User: What surface does this minibinder cover on the Ferritin/DPS protein domain-containing protein from a Planctomycetaceae bacterium?

Target: MAETKISSQLNDLLIQIGRSFLQYVDESWPWVSTAEQESRQTLEDLAANQRESVGALARLLNEYGHFIDFGTYPTVYTSLHYVDVEFLLDQLEQNQAMIVKVCESTATTVQSDSVSANLLRDIAIAEQRRLDELRKLAAK

Starting binder: SRLSARARRELRRLFDRLFDALRRVFGDNGGDESNLKKIDEFKAAFDDKVSSGPDDVESYRKLNRKVSKYFFFRFQNALIYILSYDIFEVLRAA

Structure prediction before any mutation:
């Protein structure tokens, strides 16, 4: 019971991170002007780095015997292809900030399983670093 | 950034498992030729690095990221994610 509920919450977090707006942007690559190409490289690096968190969650879920649901992207993301770079970065920042909060709250929720809680605290730190990098990129 | 013999053996094992897992996934899809060809291209790139190319942490990290990105969108599979993560961990520890 407790492990099944914990595994469900870990899988929900895997979906939040793996279907984040950062992942969507990396996969879809909305067309950008030449002036935005430096932002593109940074976003590619952040997205690649974020997939490491997805992998860590997948490993733990597999060790728990949970069949992993990878989910789908929110359909609203398709409506964000026609925005300028400032709006895009703002949306990325908002989504990333939400991911940090979900990581932290989930770590508290699963704290009875120290393995899960410790992993999620590590992931929260990594996601916070990605948020910090997005904020730096937006401030340019 | 130069890999130890132990790290190189573990990377060989993990990459071989990754390519085998990918071939099983796409080998049963009734002629998914483009993905099978891409797997062969990535495997050839890996074999070249081991035998003759630069054998540093960064070159293996770049290959792992290319492989995982290419297949992440095309197929959601836990084993592929786990193997890609394990490769990342070996490279981080090197």
């Amino acid at each position: 019971m407790a492990e099944t509920k914990i595994s469900s919450q870990l899988n929900d977090l895997l979906i939040q991170i793996g279907r984040s707006f950062l992942q969507y942007v990396d996969e879809s690559w909305p067309w950008v002007s030449t002036a935005e190409q430096e932002s593109r490289q940074t976003l590619e690096d952040l997205a690649a780095n974020q997939r490491e968190s997805v992998g860590a969650l997948a490993r733990l879920l597999n060790e728990y015997g949970h069949f992993i649901d990878f989910g789908t992207y929110p359909t609203v993301y398709t409506s964000l292809h026609y925005v300028d770079v400032e709006f895009l970065l703002d949306q990325l920042e908002q989504n990333q900030a939400m991911i940090v909060k979900v990581c932290e709250s989930t770590a508290t929720t699963v704290q009875s399983d120290s393995v899960s809680a410790n992993l999620l605290r590590d992931i929260a730190i990594a996601e916070q670093r990605r948020l910090d990098e997005l904020r730096k990129l937006a401030a340019k | 950034s130069r890999l130890s013999a132990r790290a190189r053996r573990e990377l060989r094992r993990l990459f071989d498992r990754l390519f085998d897992a990918l071939r099983r996934v796409f080998g049963d899809n009734g002629g998914d030729e483009s993905n099978l060809k891409k797997i062969d291209e990535f495997k050839a790139a890996f074999d070249d690095k081991v035998s003759s190319g630069p054998d540093d942490v960064e070159s293996y990290r770049k290959l792992n990221r290319k492989v995982s990105k290419y297949f992440f969108f095309r197929f959601q599979n836990a084993l592929i994610y786990i193997l890609s993560y394990d490769i990342f961990e070996v490279l981080r520890a090197a």

Advisor: It covers a mostly helical face, where the target's small Gly55 and Ala56 lie between charged Glu52 and Arg59. The site extends to Asp26 and to a loop carrying Ile68 and Phe70. The binder meets it with helices 3 and 4 and their connecting loop. All structures here are computed models, and the binding outcomes are predictions drawn from them, not measurements.

User: Each variant is built on the incumbent, the best design so far. What do R65D and F73A do to the starting binder?

Advisor: They bring a predicted loss. In the incumbent's helix 3, Arg65 rests on target Ala48 and forms a salt bridge with Glu52, while Phe73 lies against target Glu27. The variant cannot be placed reliably, and neither swap can be blamed alone.

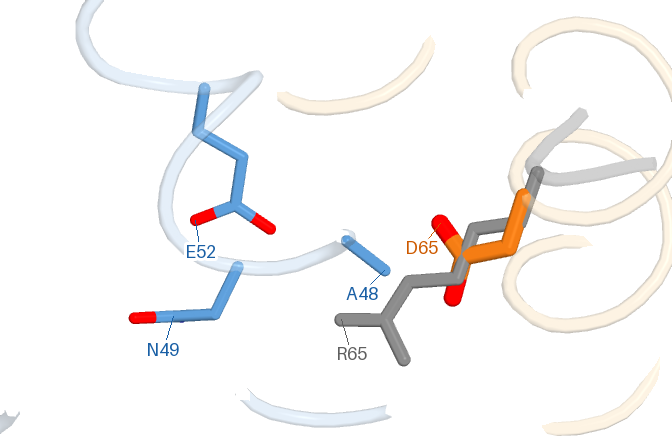
R65D is shown near target Ala48, Asn49 and Glu52, with the old side chain gray, the new one orange and target residues blue. Here and below, any dashes link polar atoms that lie close in one sampled model; the text follows the consensus of the predictions, so the two can differ.

User: What about R8L?

Advisor: Predicted binding is essentially unchanged. Neither arginine nor leucine at this helix 1 position keeps contact with the target, and the swap is not retained.

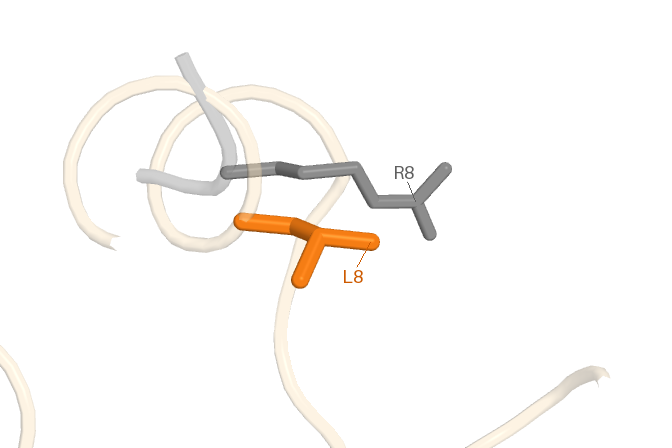
R8L is shown with no target residue close enough to draw.

User: How does Y85K fare?

Advisor: It is predicted to bind far worse. Binder Tyr85, in helix 4, lies across target Glu52, Gly55, Ala56 and Arg59. The lysine variant has no dependable bound model, but a thin, charged chain probably covers this patch poorly compared with a broad ring.

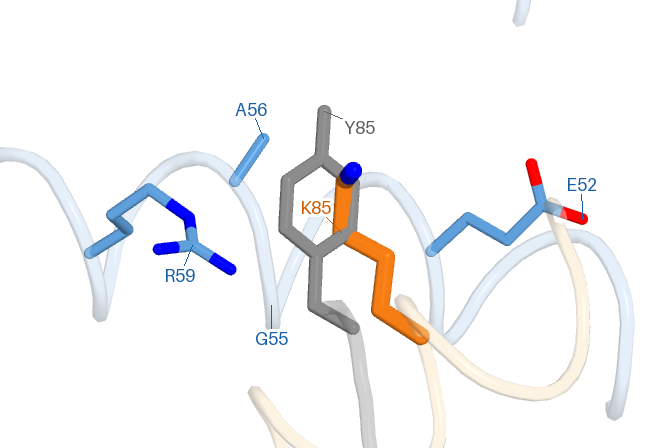
Y85K is shown with target Glu52, Gly55, Ala56 and Arg59.

User: And R9A together with Y85A?

Advisor: Predicted binding is reduced. Binder Arg9, in helix 1, has no lasting target contact, so removing the Tyr85 ring is the likelier cause. That is an inference, since the swaps come together and the variant's placement is uncertain.

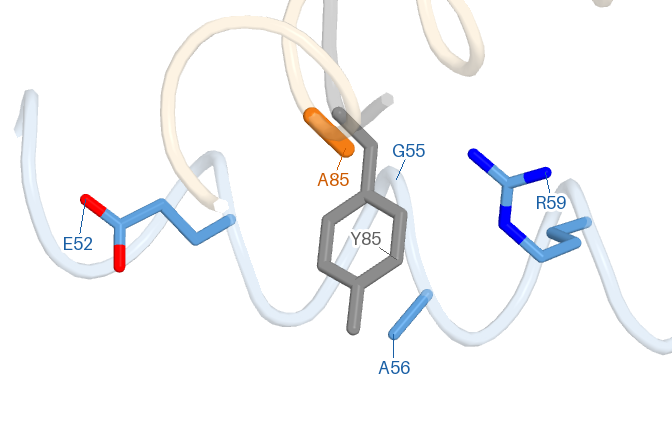
Y85A is shown with target Glu52, Gly55, Ala56 and Arg59.

User: What happens with K69H and A78W?

Advisor: There is a large predicted loss. Binder Lys69, in helix 3, forms a salt bridge with target Asp26, and Ala78, in helix 4, sits against target Ile68. Histidine is shorter than lysine and mostly neutral, while tryptophan may crowd the target loop. Either could matter, and no reliable complex emerges.

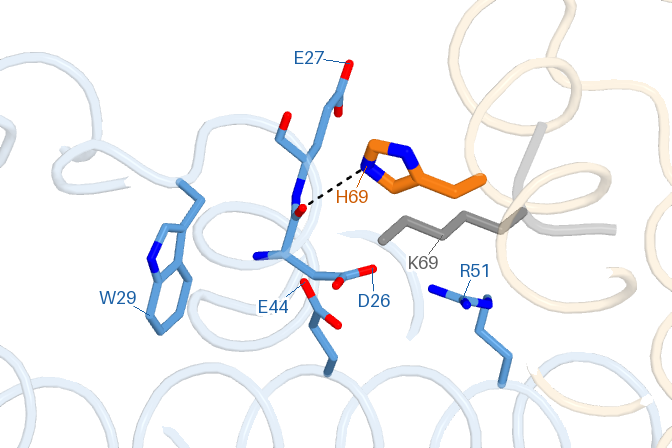
K69H is shown among target Asp26, Glu27, Trp29, Glu44 and Arg51.

User: What does Y85I do?

Advisor: Predicted binding is sharply reduced. The variant has no clear placement, but greasiness alone seems insufficient: branched isoleucine probably cannot reproduce tyrosine's flat fit over target Gly55 and Ala56.

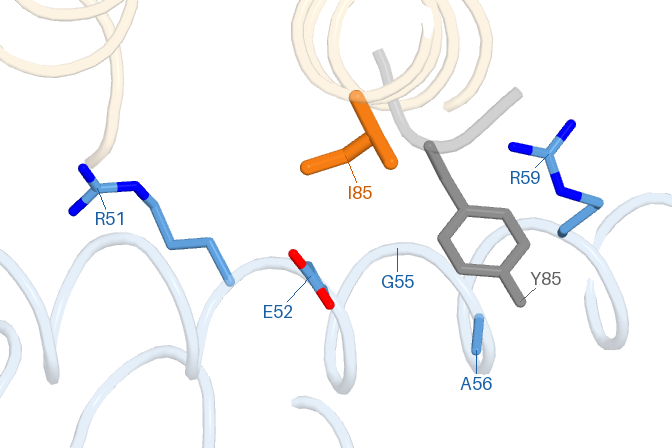
Y85I is shown with target Arg51, Glu52, Gly55, Ala56 and Arg59.

User: And E33P?

Advisor: This gives a predicted gain and becomes the incumbent. Neither residue at this helix 2 position steadily touches the target, so contacts do not explain it. Proline may help by restricting the binder's backbone.

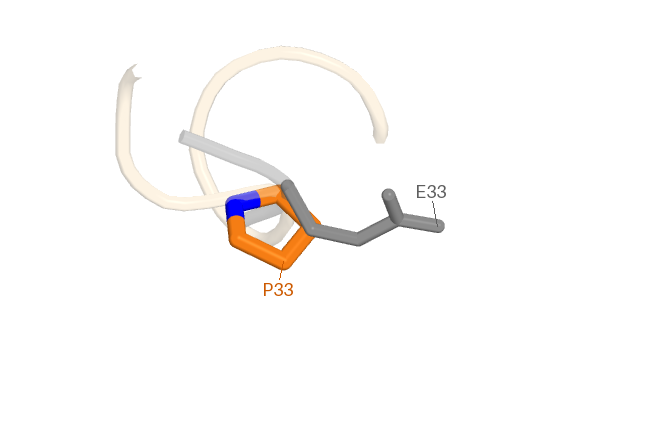
E33P is shown without target residues, none being near enough to draw.

User: With Pro33 carried forward, how does I82T fare?

Advisor: It is predicted to bind much worse. Binder Ile82, in helix 4, nestles against target Ala58, Arg59 and Asn62. Smaller, polar threonine probably fills that space less well, although its own contacts cannot be modeled with confidence.

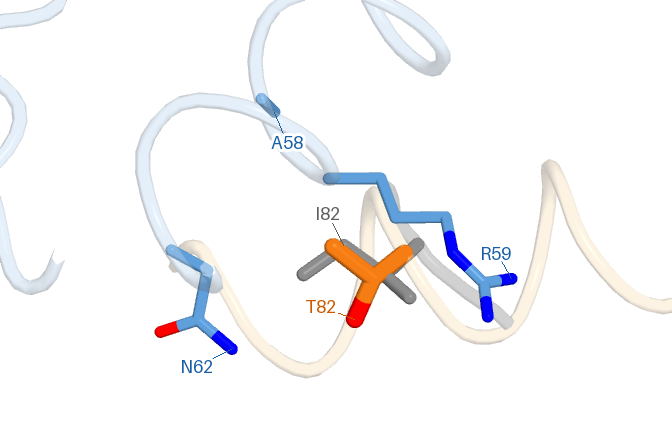
I82T is shown beside target Ala58, Arg59 and Asn62.

User: What about K69R with Y81F?

Advisor: The pair produces a predicted loss. In this incumbent, Lys69 forms salt bridges with target Asp26 and Glu44 and leans on Arg51. Arginine keeps the Asp26 bridge and hydrogen-bonds to that residue's backbone, but loses Glu44 and sits near the like charges of target Arg40 and Arg51. In helix 4, binder Tyr81 presses against target Val54 and Phe70, whereas phenylalanine only grazes Gly55 and Phe70. Repulsion, looser packing or both could be responsible.

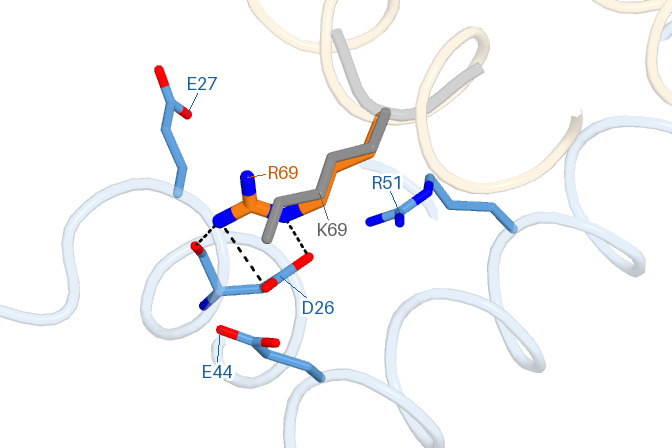
K69R is shown with target Asp26, Glu27, Glu44 and Arg51.

User: And Y85A by itself?

Advisor: The predicted loss is large. Alanine merely brushes target Glu52 and Gly55, giving up Ala56 and Arg59. Binder Arg65 also moves its salt bridge from target Glu52 to Asp45, while binder Lys69 adds packing and a backbone hydrogen bond with target Asp26. These adjustments apparently cannot make up for the ring.

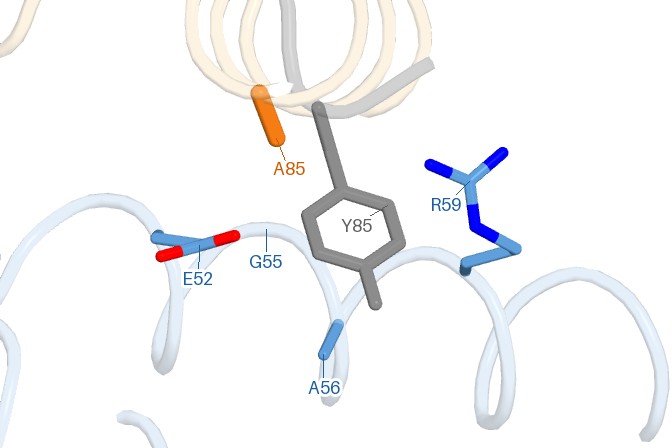
Y85A is shown facing target Glu52, Gly55, Ala56 and Arg59.

User: What comes of R65H plus Q76R?

Advisor: This variant is predicted to bind worse. Binder His65 still touches target Ala48 but lacks the Glu52 salt bridge. In the binder's loop, Arg76 keeps glutamine's contact with target Phe70 and adds a hydrogen bond to the Gly71 backbone, yet approaches the target's positive Arg19. Either change in charge might be costly.

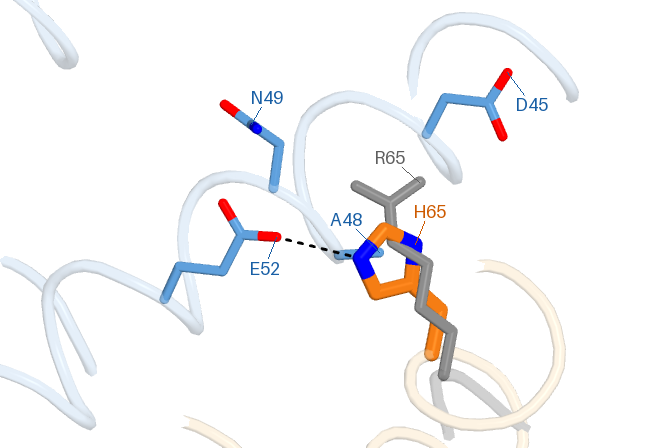
R65H is shown near target Asp45, Ala48, Asn49 and Glu52.

User: How does R65D do alone?

Advisor: Predicted binding is greatly reduced. Aspartate keeps the contact with target Ala48 but cannot pair with Glu52, and binder Lys69 gains packing against target Asp26. This acidic stretch of the target seems to favor a positive partner. Contacts do not explain why the loss is milder in the variant with F73A, which has a different incumbent.

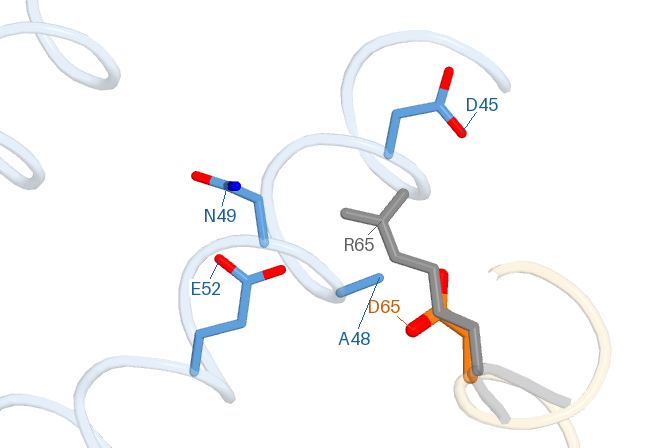
R65D is shown with target Asp45, Ala48, Asn49 and Glu52.

User: And R65F?

Advisor: It also brings a large predicted loss. No trustworthy complex is available, but phenylalanine cannot replace arginine's salt bridge to target Glu52, a shortcoming it shares with aspartate and neutral histidine.

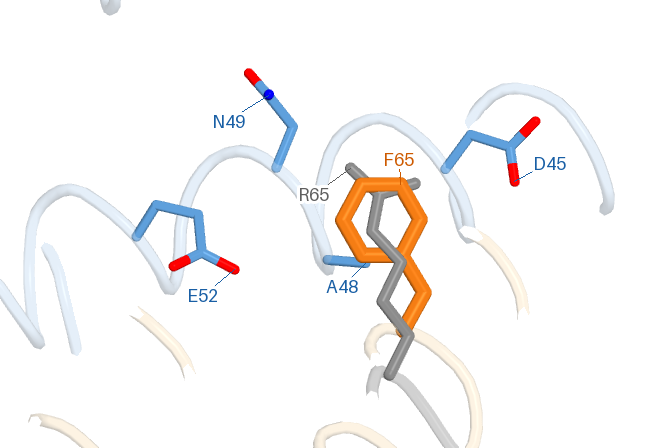
R65F is shown beside target Asp45, Ala48, Asn49 and Glu52.

User: What does Q76T do?

Advisor: It is predicted to bind worse. Both glutamine and threonine lie against target Phe70, so the contacts offer no explanation. Threonine's branching near the backbone may suit the binder's loop poorly.

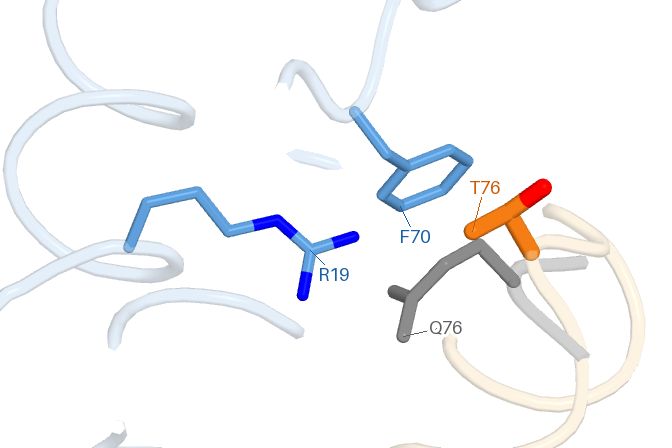
Q76T is shown with target Arg19 and Phe70.

User: What about Q76P with R92K?

Advisor: Predicted binding is improved, and both swaps join the incumbent. Binder Pro76 preserves the contact with target Phe70, while neither arginine nor lysine at position 92, in helix 4, holds a target contact. Proline might steady the loop, but neither swap is isolated.

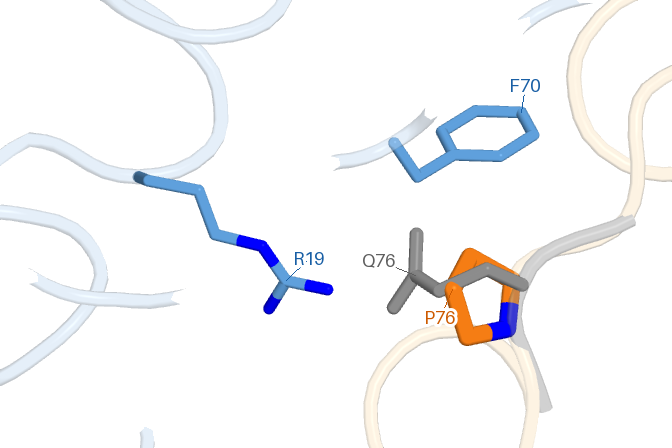
Q76P is shown near target Arg19 and Phe70.

User: How does F88A fare?

Advisor: It yields a predicted gain and is kept. Alanine, like phenylalanine at this helix 4 position, touches target Glu52. Binder Lys92 now forms a salt bridge with that glutamate, and binder Tyr81 gains contact with target Gly55. Removing the ring plausibly makes room for lysine and lets the helix settle closer.

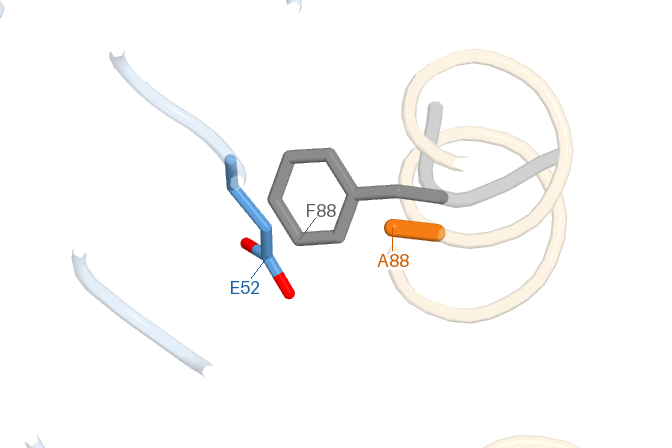
F88A is shown beside target Glu52.

User: Which design is best overall?

Advisor: The incumbent carrying E33P, Q76P, F88A and R92K, which is predicted to bind far better than the start and has a confidently modeled interface.

Final binder: SRLSARARRELRRLFDRLFDALRRVFGDNGGDPSNLKKIDEFKAAFDDKVSSGPDDVESYRKLNRKVSKYFFFRFPNALIYILSYDIAEVLKAA

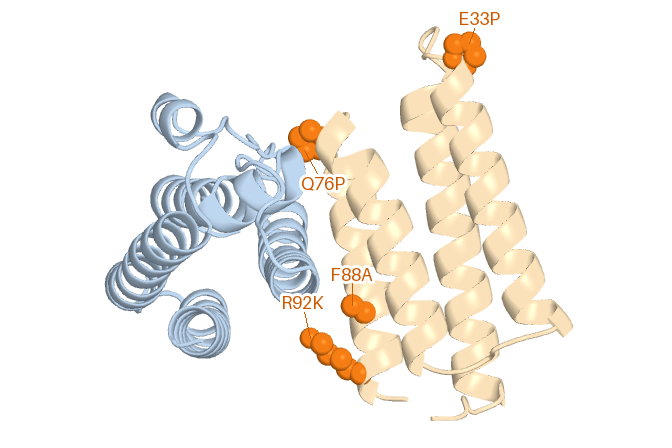
The final complex is shown with the target pale blue, the binder pale orange and side chains that differ from the start as orange spheres.

User: What does this target want from a binder?

Advisor: The predictions favor close packing from binder helix 4: a broad ring at Tyr85 over target Gly55 and Ala56, and hydrophobic Ile82 against target Ala58, Arg59 and Asn62. Binder Tyr81, against target Val54 and Phe70, also looks worth keeping, though it changes only in a paired swap.

Around that core, they favor complementary charges, most clearly binder Arg65 with target Glu52. The final model also pairs binder Lys92 with target Glu52, Lys69 with target Asp26, and the untested Asp86 with target Arg59. Small alanine suits binder position 88, at least alongside Lys92, and proline suits position 33 and possibly 76.

They disfavor lysine, isoleucine or alanine at binder position 85, threonine at 76 or 82, and losing the positive charge at 65. More tentatively, they argue against placing new arginines beside the target's own.